The binder covers a patch of β-strands and loops on a CHC2-type zinc finger domain-containing protein from a Chloroflexota bacterium. Aromatic side chains lie exposed there, with arginines and a proline-rich tail nearby.

The target sequence: MTMVDLPALKRRNPLGDVVEASGVQLRGQGRVRQGVCPFHEEQEGSFTVYADSERWFCFGCGEGGDVLDYVRRIDGLSLPQAIVRLNGGAGCDTSAAVVGGGPRPPPPPPRAAPPAPPPQPPAPPG

The starting binder, a nanobody: EVQLVESGGGLVQAGGSLRLSCAASGSISNFFLIGWYRQAPGKQRVVVASISESDIAPYSNSVKGRFTISRDNAKNTVYLQMNSLKPEDTAVYYCWLMDDGFTNYWGQGTQVTVSS

Computed backbone of the complex, before any changes:
């Protein structure tokens, strides 16, 4: 088992770059950018990337995370598979270690129906 | 555990203004985002505005230019200044917080009603 320096891996893979490489177009000002969420259906740009903390959050579906969480979710990957993808893509020597069940990571999951919005507290009467 | 208490809702004429406040109880030591969602009758709860630990404050398209979020760290309070209110802004407004572990915390909500 190879121990990976996760902080260094995340620094080499800026979240905004990873998100755009997966096909999400990000727009907006400098240290915050927004795009159409890849995890639920919407036309508004509720998917938000925060460069200062290198975290994302979708205000439409309520999901959030860091770059590893993003890669795991967008491609349906385990944590080790996401690490391989970010650590040089399919060319990393850990791809040979994960190939035992197949030649590459499983295909991306189909886009599922959007996750439910964040839980709603009981609405007070007006 | 974080508790959030909203205040400042009420009835206002279209074109008017309201200021919502959200007081957080206890220590907010590790938060990612604080903000406001709203829920109109019969509709799903949707985001209005948020502010990050670095004061980055994106807005939904429906409120850009009319609403402003701000915070006062000394008072553990977040504000939503709502200007140029429209009947479409009528909703229960909920304060919301996401901590560094991506756990959501919700207030009880405050009613905003905008009459034409």
């Amino acid at each position: 088992m190879t121990m990976v320096d996760l902080p260094a891996l995340k620094r080499r893979n800026p979240l905004g770059d990873v998100v755009e490489a997966s096909g999400v177009q990000l727009r907006g000002q400098g240290r915050v950018r927004q795009g159409v969420c890849p995890f639920h259906e919407e036309q508004e740009g509720s998917f938000t990337v925060y460069a200062d903390s290198e975290r994302w959050f979708c205000f439409g579906c309520g999901e959030g995370g860091d770059v590893l969480d993003y890669v795991r979710r967008i491609d349906g990957l385990s944590l080790p598979q996401a690490i391989v993808r970010l650590n040089g893509g399919a060319g990393c020597d850990t791809s040979a270690a994960v190939v035992g069940g197949g030649p590459r990571p499983p295909p991306p999951p189909p886009r599922a129906a959007p996750p439910a919005p964040p839980p709603q507290p009981p609405a007070p009467p007006g | 555990e974080v508790q959030l208490v909203e205040s400042g809702g009420g009835l206002v004429q279209a074109g008017g203004s309201l200021r919502l406040s959200c007081a957080a109880s206890g220590s907010i030591s590790n938060f990612f985002l604080i903000g406001w969602y709203r829920q109109a009758p019969g509709k799903q709860r949707v985001v209005v505005a948020s502010i990050s630990e670095s004061d980055i404050a994106p807005y939904s398209n429906s409120v850009k230019g009319r609403f402003t979020i701000s915070r006062d760290n000394a008072k553990n309070t977040v504000y939503l200044q709502m200007n140029s209110l429209k009947p479409e802004d009528t909703a229960v407004y909920y304060c919301w917080l996401m901590d560094d572990g991506f756990t959501n915390y919700w207030g009880q909500g405050t009613q905003v009603t905008v009459s034409s």

Residues are numbered sequentially along each chain, not by an antibody scheme. All structures, and all effects of substitutions, come from computation rather than measurement. Each mutant is made from the running best and compared with it.

Should L33K/S52A be adopted, the target is predicted to be held far more weakly. In the starting binder, Leu33 of CDR1 lies against the target's Tyr50, Phe57 and Phe59, and Ser52 of CDR2 touches the same tyrosine. The mutant cannot be placed reliably. A charge among aromatic rings is a plausible cause, although the two substitutions are not separated.

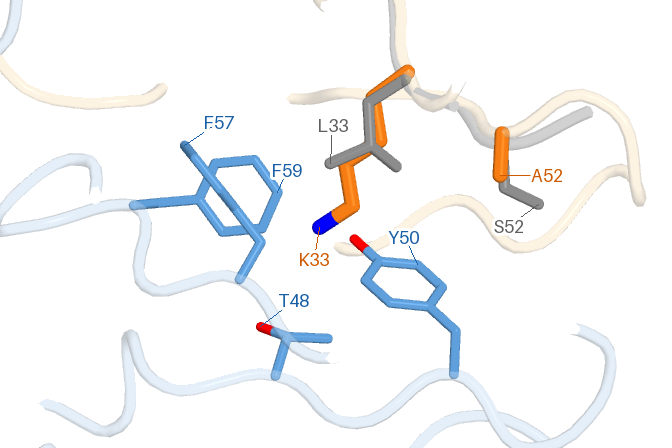
L33K/S52A laid onto the earlier pose, with old side chains gray, new ones orange, and target residues, including Tyr50, Phe57 and Phe59, blue. Here and below, any dashes link polar atoms that lie close in one sampled model; the description keeps to bonds found in a majority of the models.

The E53D mutant is compared with the running best, and its predicted binding is better. Both glutamate and aspartate at this CDR2 position form a salt bridge with target Arg55. The shorter side chain may hold the charge with less loss of freedom, but the contacts alone do not explain the gain. E53D is carried forward.

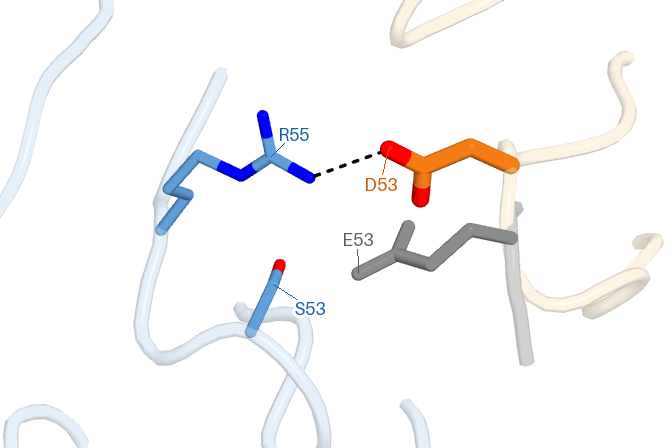
E53D beside target Ser53 and Arg55.

The P58M/F102W change seems to help predicted binding. In CDR2, Pro58 has no lasting contact, whereas Met58 reaches target Val32 and Gln34. In CDR3, Trp102 keeps the phenylalanine's place against target Gly64 and Gly65, while exchanging target Phe57 for Arg55. Glycines leave the backbone open to a flat ring, and methionine adds nonpolar surface, so either substitution could contribute. Both are kept.

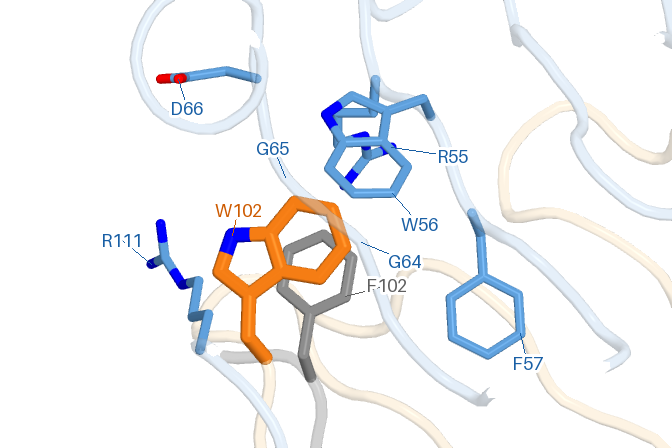
F102W with target Arg55, Phe57, Gly64 and Gly65.

With I56Y/N104W, the target is expected to be held far more weakly. Tyr56 in CDR2 meets target Arg31 and Val32, as isoleucine does. In CDR3, Trp104 reaches target Phe57 and Pro118, where Asn104 has no stable partner. The pose shifts: binder Ser54 gains contacts, but Met58 leaves its target partners and binder Trp96 loses target Phe57. The added bulk probably unseats existing packing.

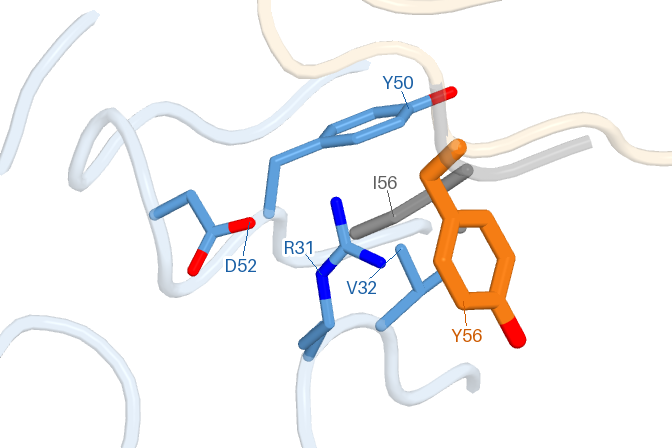
I56Y with target Arg31, Val32, Tyr50 and Asp52.

Set against the running best, the D100I mutant is judged about equivalent in predicted binding. Asp100 in CDR3 only grazes target Arg55, while Ile100 hydrogen-bonds to it through the backbone. Binder Asp53 meanwhile loses its salt bridge to that arginine, so gains and losses may cancel. The substitution is not kept.

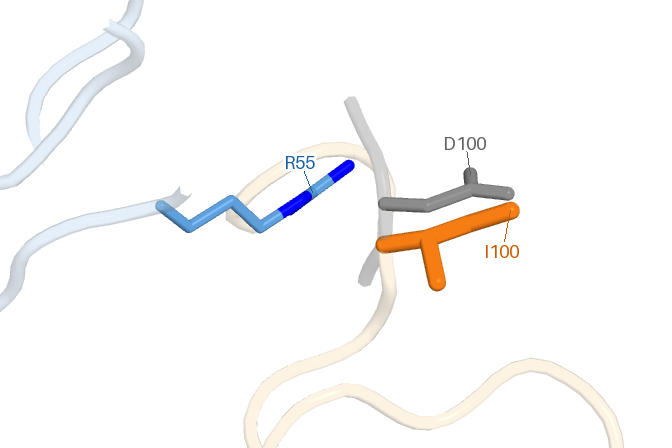
D100I beside target Arg55.

The S50A/D53E change seems to do essentially nothing to modelled binding. In CDR2, alanine touches target Phe59 as serine does, and glutamate retains the salt bridge with target Arg55. Binder Ser54 gains contact with target Asp52. Why reversing the earlier E53D costs nothing here is unclear from the contacts. The running best stands.

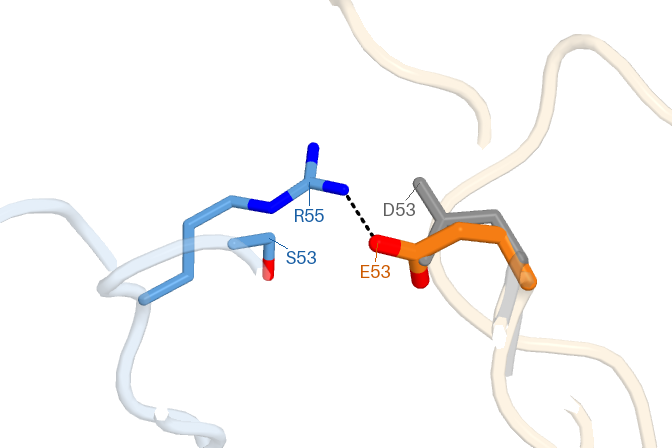
D53E beside target Ser53 and Arg55.

Should D53E/W96Y be adopted, a weaker hold on the target is predicted. Binder Glu53 keeps the salt bridge and adds a hydrogen bond to target Ser53. In CDR3, however, Trp96 rests on target Phe57 and Phe59, and tyrosine engages neither consistently. Lost aromatic packing is the likelier cause, though the glutamate may contribute.

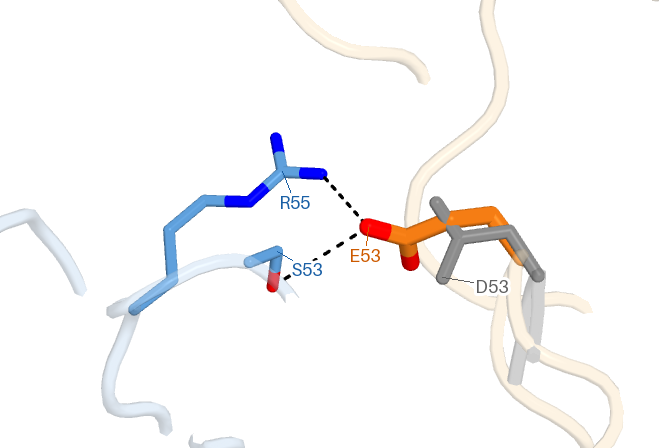
D53E with the target's Ser53 and Arg55.

The M98L/D100N mutant is weighed against the running best, and its computed binding is better. Both positions lie in CDR3. Leu98 keeps methionine's contact with target Phe57 using a less flexible side chain, and Asn100 turns a glancing approach to target Arg55 into a hydrogen bond. Either could account for the gain, and both are carried forward.

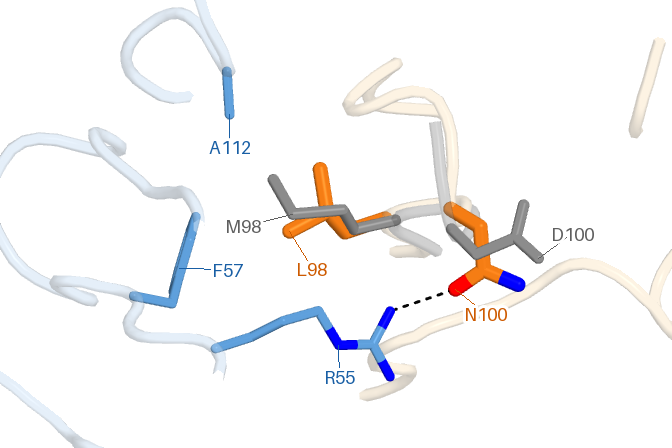
M98L/D100N with target Arg55, Phe57 and Ala112.

The S50I substitution seems to hurt predicted binding. Isoleucine still touches target Phe59, but the binder's framework Tyr37 loses its hydrogen bond to that residue's backbone, and the backbone of binder Ser54 loses its bond to target Arg31. Since serine and alanine both appear to fit, a larger, branched side chain probably crowds this spot.

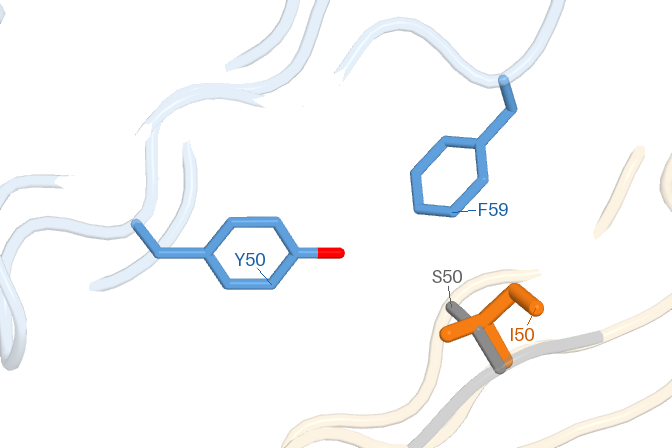
S50I beside target Tyr50 and Phe59.

If L98M/W102V is adopted, the modelled hold on the target becomes far weaker. Binder residue 98 touches target Phe57 either way. Binder Trp102 by now spans target Arg55, Gly64, Gly65, Arg111 and Ala112, of which valine retains only the glycines. Although binder Phe32 gains contacts, Leu33 and Tyr37 lose target Phe59, and the binder's Asp53 salt bridge breaks. Removing the broad ring plausibly loosens the interface, but the return to methionine may share the blame.

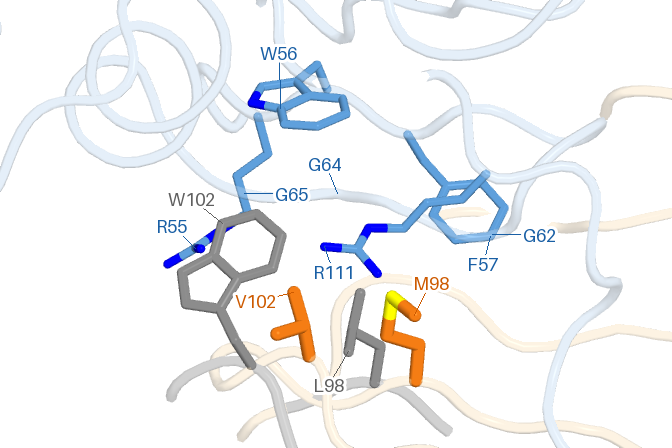
L98M/W102V with target Arg55, Phe57, Gly64, Gly65 and Arg111.

Compared with the running best, the L33K/S54A mutant has far worse predicted binding. No trustworthy pose emerges, so we cannot follow the backbone hydrogen bond from binder residue 54 to target Arg31. Alanine could in principle still make that bond. Lysine at binder position 33 is common to this mutant and L33K/S52A, which strengthens the inference that the aromatic patch disfavors a charge.

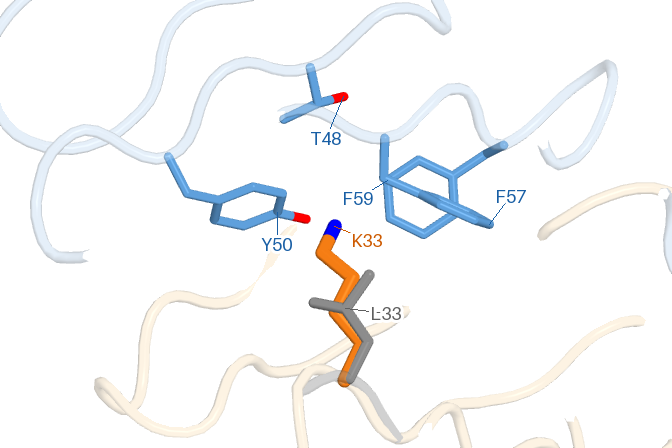
L33K laid onto the earlier pose, with target Tyr50, Phe57 and Phe59.

The S52A/D53P change seems to hurt computed binding greatly. Binder Ser52 touches target Tyr50 and binder Asp53 pairs with target Arg55, but neither replacement keeps a regular contact. The bond from binder Ser54 to target Arg31 also disappears. Proline removes the charge and restricts the backbone, so it may reshape CDR2, though the lost serine hydroxyl could matter too.

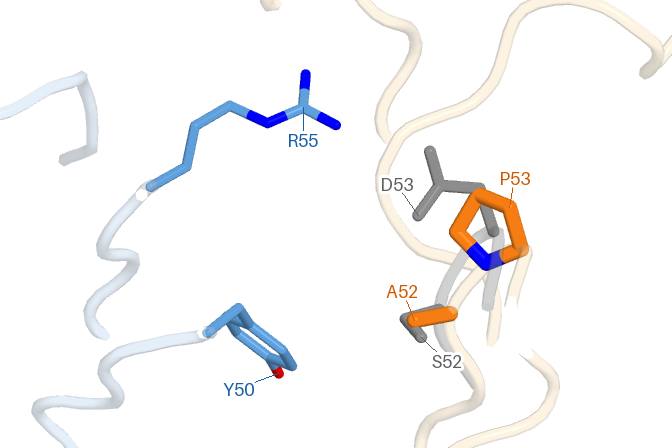
S52A/D53P beside target Tyr50 and Arg55.

Should N104F be adopted, the target is expected to be held far more weakly. In the current running best, Asn104 hydrogen-bonds to the backbone of target Ala113. A phenylalanine side chain cannot do this and meets target Phe57 instead. Binder Trp96 loses that ring, binder Trp102 loses target Arg55, and the binder's Tyr37 hydrogen bond goes. As with tryptophan here, an aromatic newcomer appears to compete with Trp96.

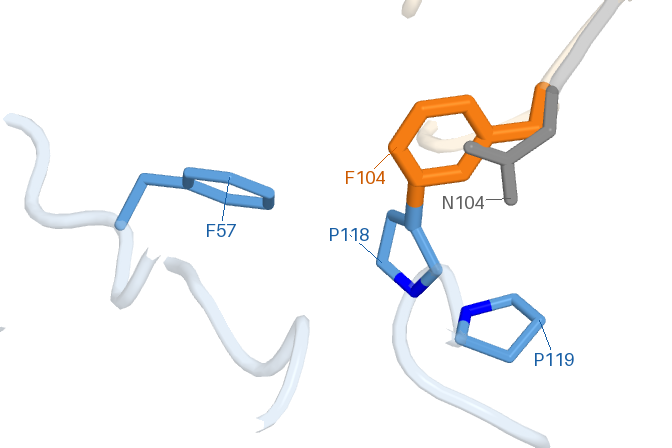
N104F with target Phe57, Pro118 and Pro119, the old binder laid onto the new pose.

The W96G mutant is assessed against the running best, and its predicted binding is far worse. Glycine leaves nothing to cover target Phe57 and Phe59, and the hydrogen bonds from binder Tyr37 and Ser54 vanish as well. This substitution isolates the tryptophan's importance. Together with the earlier tyrosine, it suggests that the full indole is needed to reach those rings.

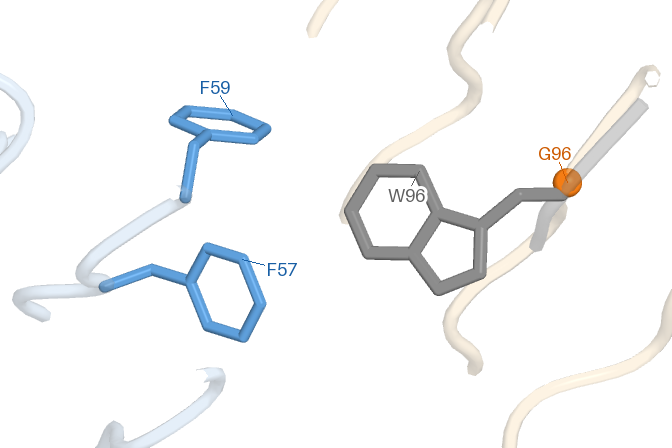
W96G beside target Phe57 and Phe59.

The I56D substitution seems to leave predicted binding about where it is. Aspartate stays against target Arg31 and Val32 and adds a salt bridge to the arginine, but it also sits near the like charge of target Asp52. Attraction and repulsion may offset each other. Binder Met58 trades target Val32 for Phe59. The running best keeps isoleucine.

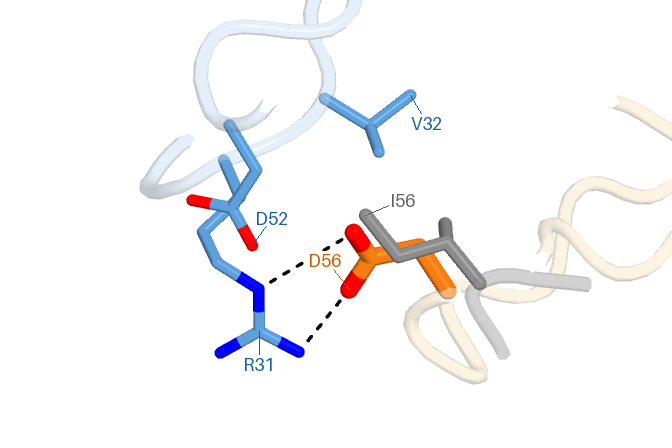
I56D with target Arg31, Val32 and Asp52.

With F32E/N100Y, the computed hold on the target is far weaker. In the running best, Phe32 of CDR1 lies against target Tyr50 and Arg55, and binder Asn100 hydrogen-bonds to that arginine. The mutant's placement is too uncertain to read contacts from. Exchanging a ring for a charge could be responsible, as could the added bulk in CDR3.

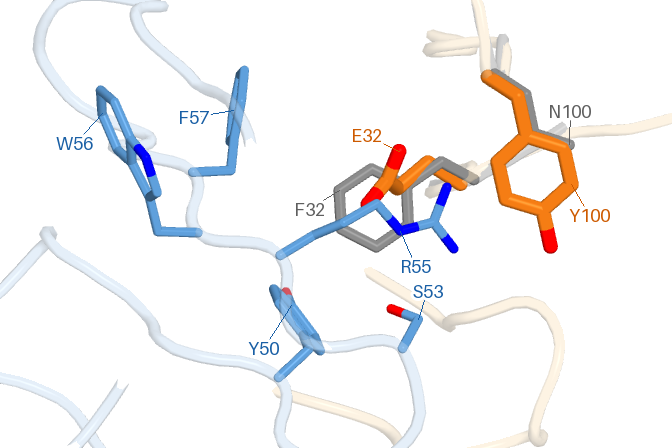
F32E/N100Y laid onto the earlier pose, with target Tyr50, Arg55, Trp56 and Phe57.

The F32V/S54T mutant is judged far worse than the running best in modelled binding. The binder's new valine keeps target Arg55 but loses target Tyr50, and binder Asn100 loses its hydrogen bond. Thr54 in CDR2 preserves the backbone bond to target Arg31 and adds a hydrogen bond to target Asp52. The new contacts may fail to compensate for the missing ring, although threonine could carry its own cost.

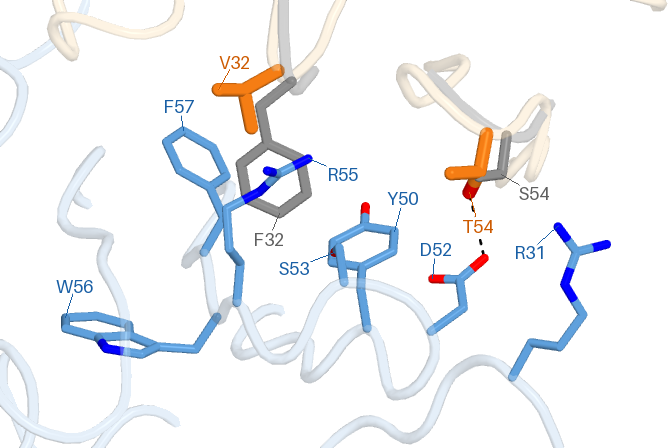
F32V/S54T with target Arg31, Tyr50, Asp52 and Arg55.

The S52W substitution seems to hurt predicted binding severely. Serine touches only target Tyr50, while tryptophan also reaches target Arg31, Val32 and Asp52. Yet binder Ser54 loses its backbone bond to that arginine. The large ring probably wedges CDR2 out of position, so more contact need not mean a better fit.

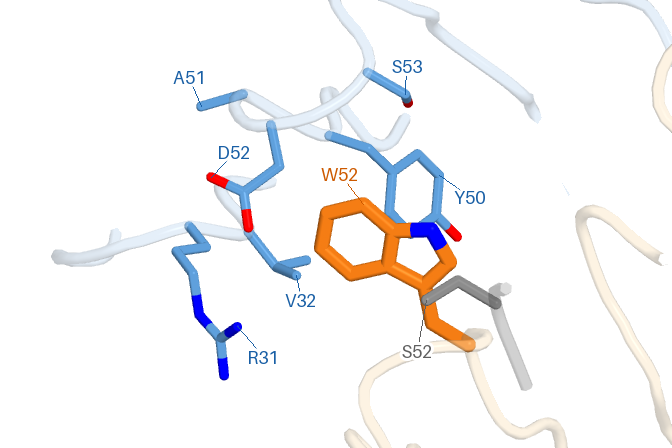
S52W with target Arg31, Val32, Tyr50 and Asp52.

The best design overall carries E53D/P58M/M98L/D100N/F102W. Its interface is modelled with confidence, and it is predicted to bind far better than the starting nanobody.

Its sequence: EVQLVESGGGLVQAGGSLRLSCAASGSISNFFLIGWYRQAPGKQRVVVASISDSDIAMYSNSVKGRFTISRDNAKNTVYLQMNSLKPEDTAVYYCWLLDNGWTNYWGQGTQVTVSS

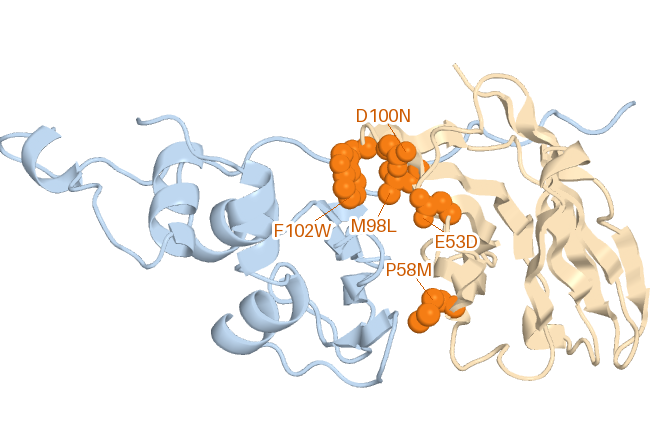
The whole final complex, with the target pale blue, the binder pale orange, and side chains that differ from the start as orange spheres.

The predictions favor a binder that covers the target's Tyr50, Phe57 and Phe59 with nonpolar side chains: phenylalanine at 32, leucine at 33 and 98, and, most directly supported, tryptophan at 96. Around target Arg55, they favor an acid at binder position 53, preferably aspartate, a hydrogen-bonding asparagine at 100, and a tryptophan at 102 that also covers the target's glycines. Methionine at binder position 58 extends the packing, though the gains at 58, 98, 100 and 102 are seen only in pairs.

They also favor small side chains at binder positions 50 and 52, asparagine at 104, and intact hydrogen bonds from binder Tyr37 and Ser54, while position 56 accepts isoleucine or aspartate. They disfavor charges facing the aromatic patch, smaller replacements for the binder's rings at 32, 96 and 102, proline at 53, and bulk at 50, 52 or 104 that disturbs contacts already in place.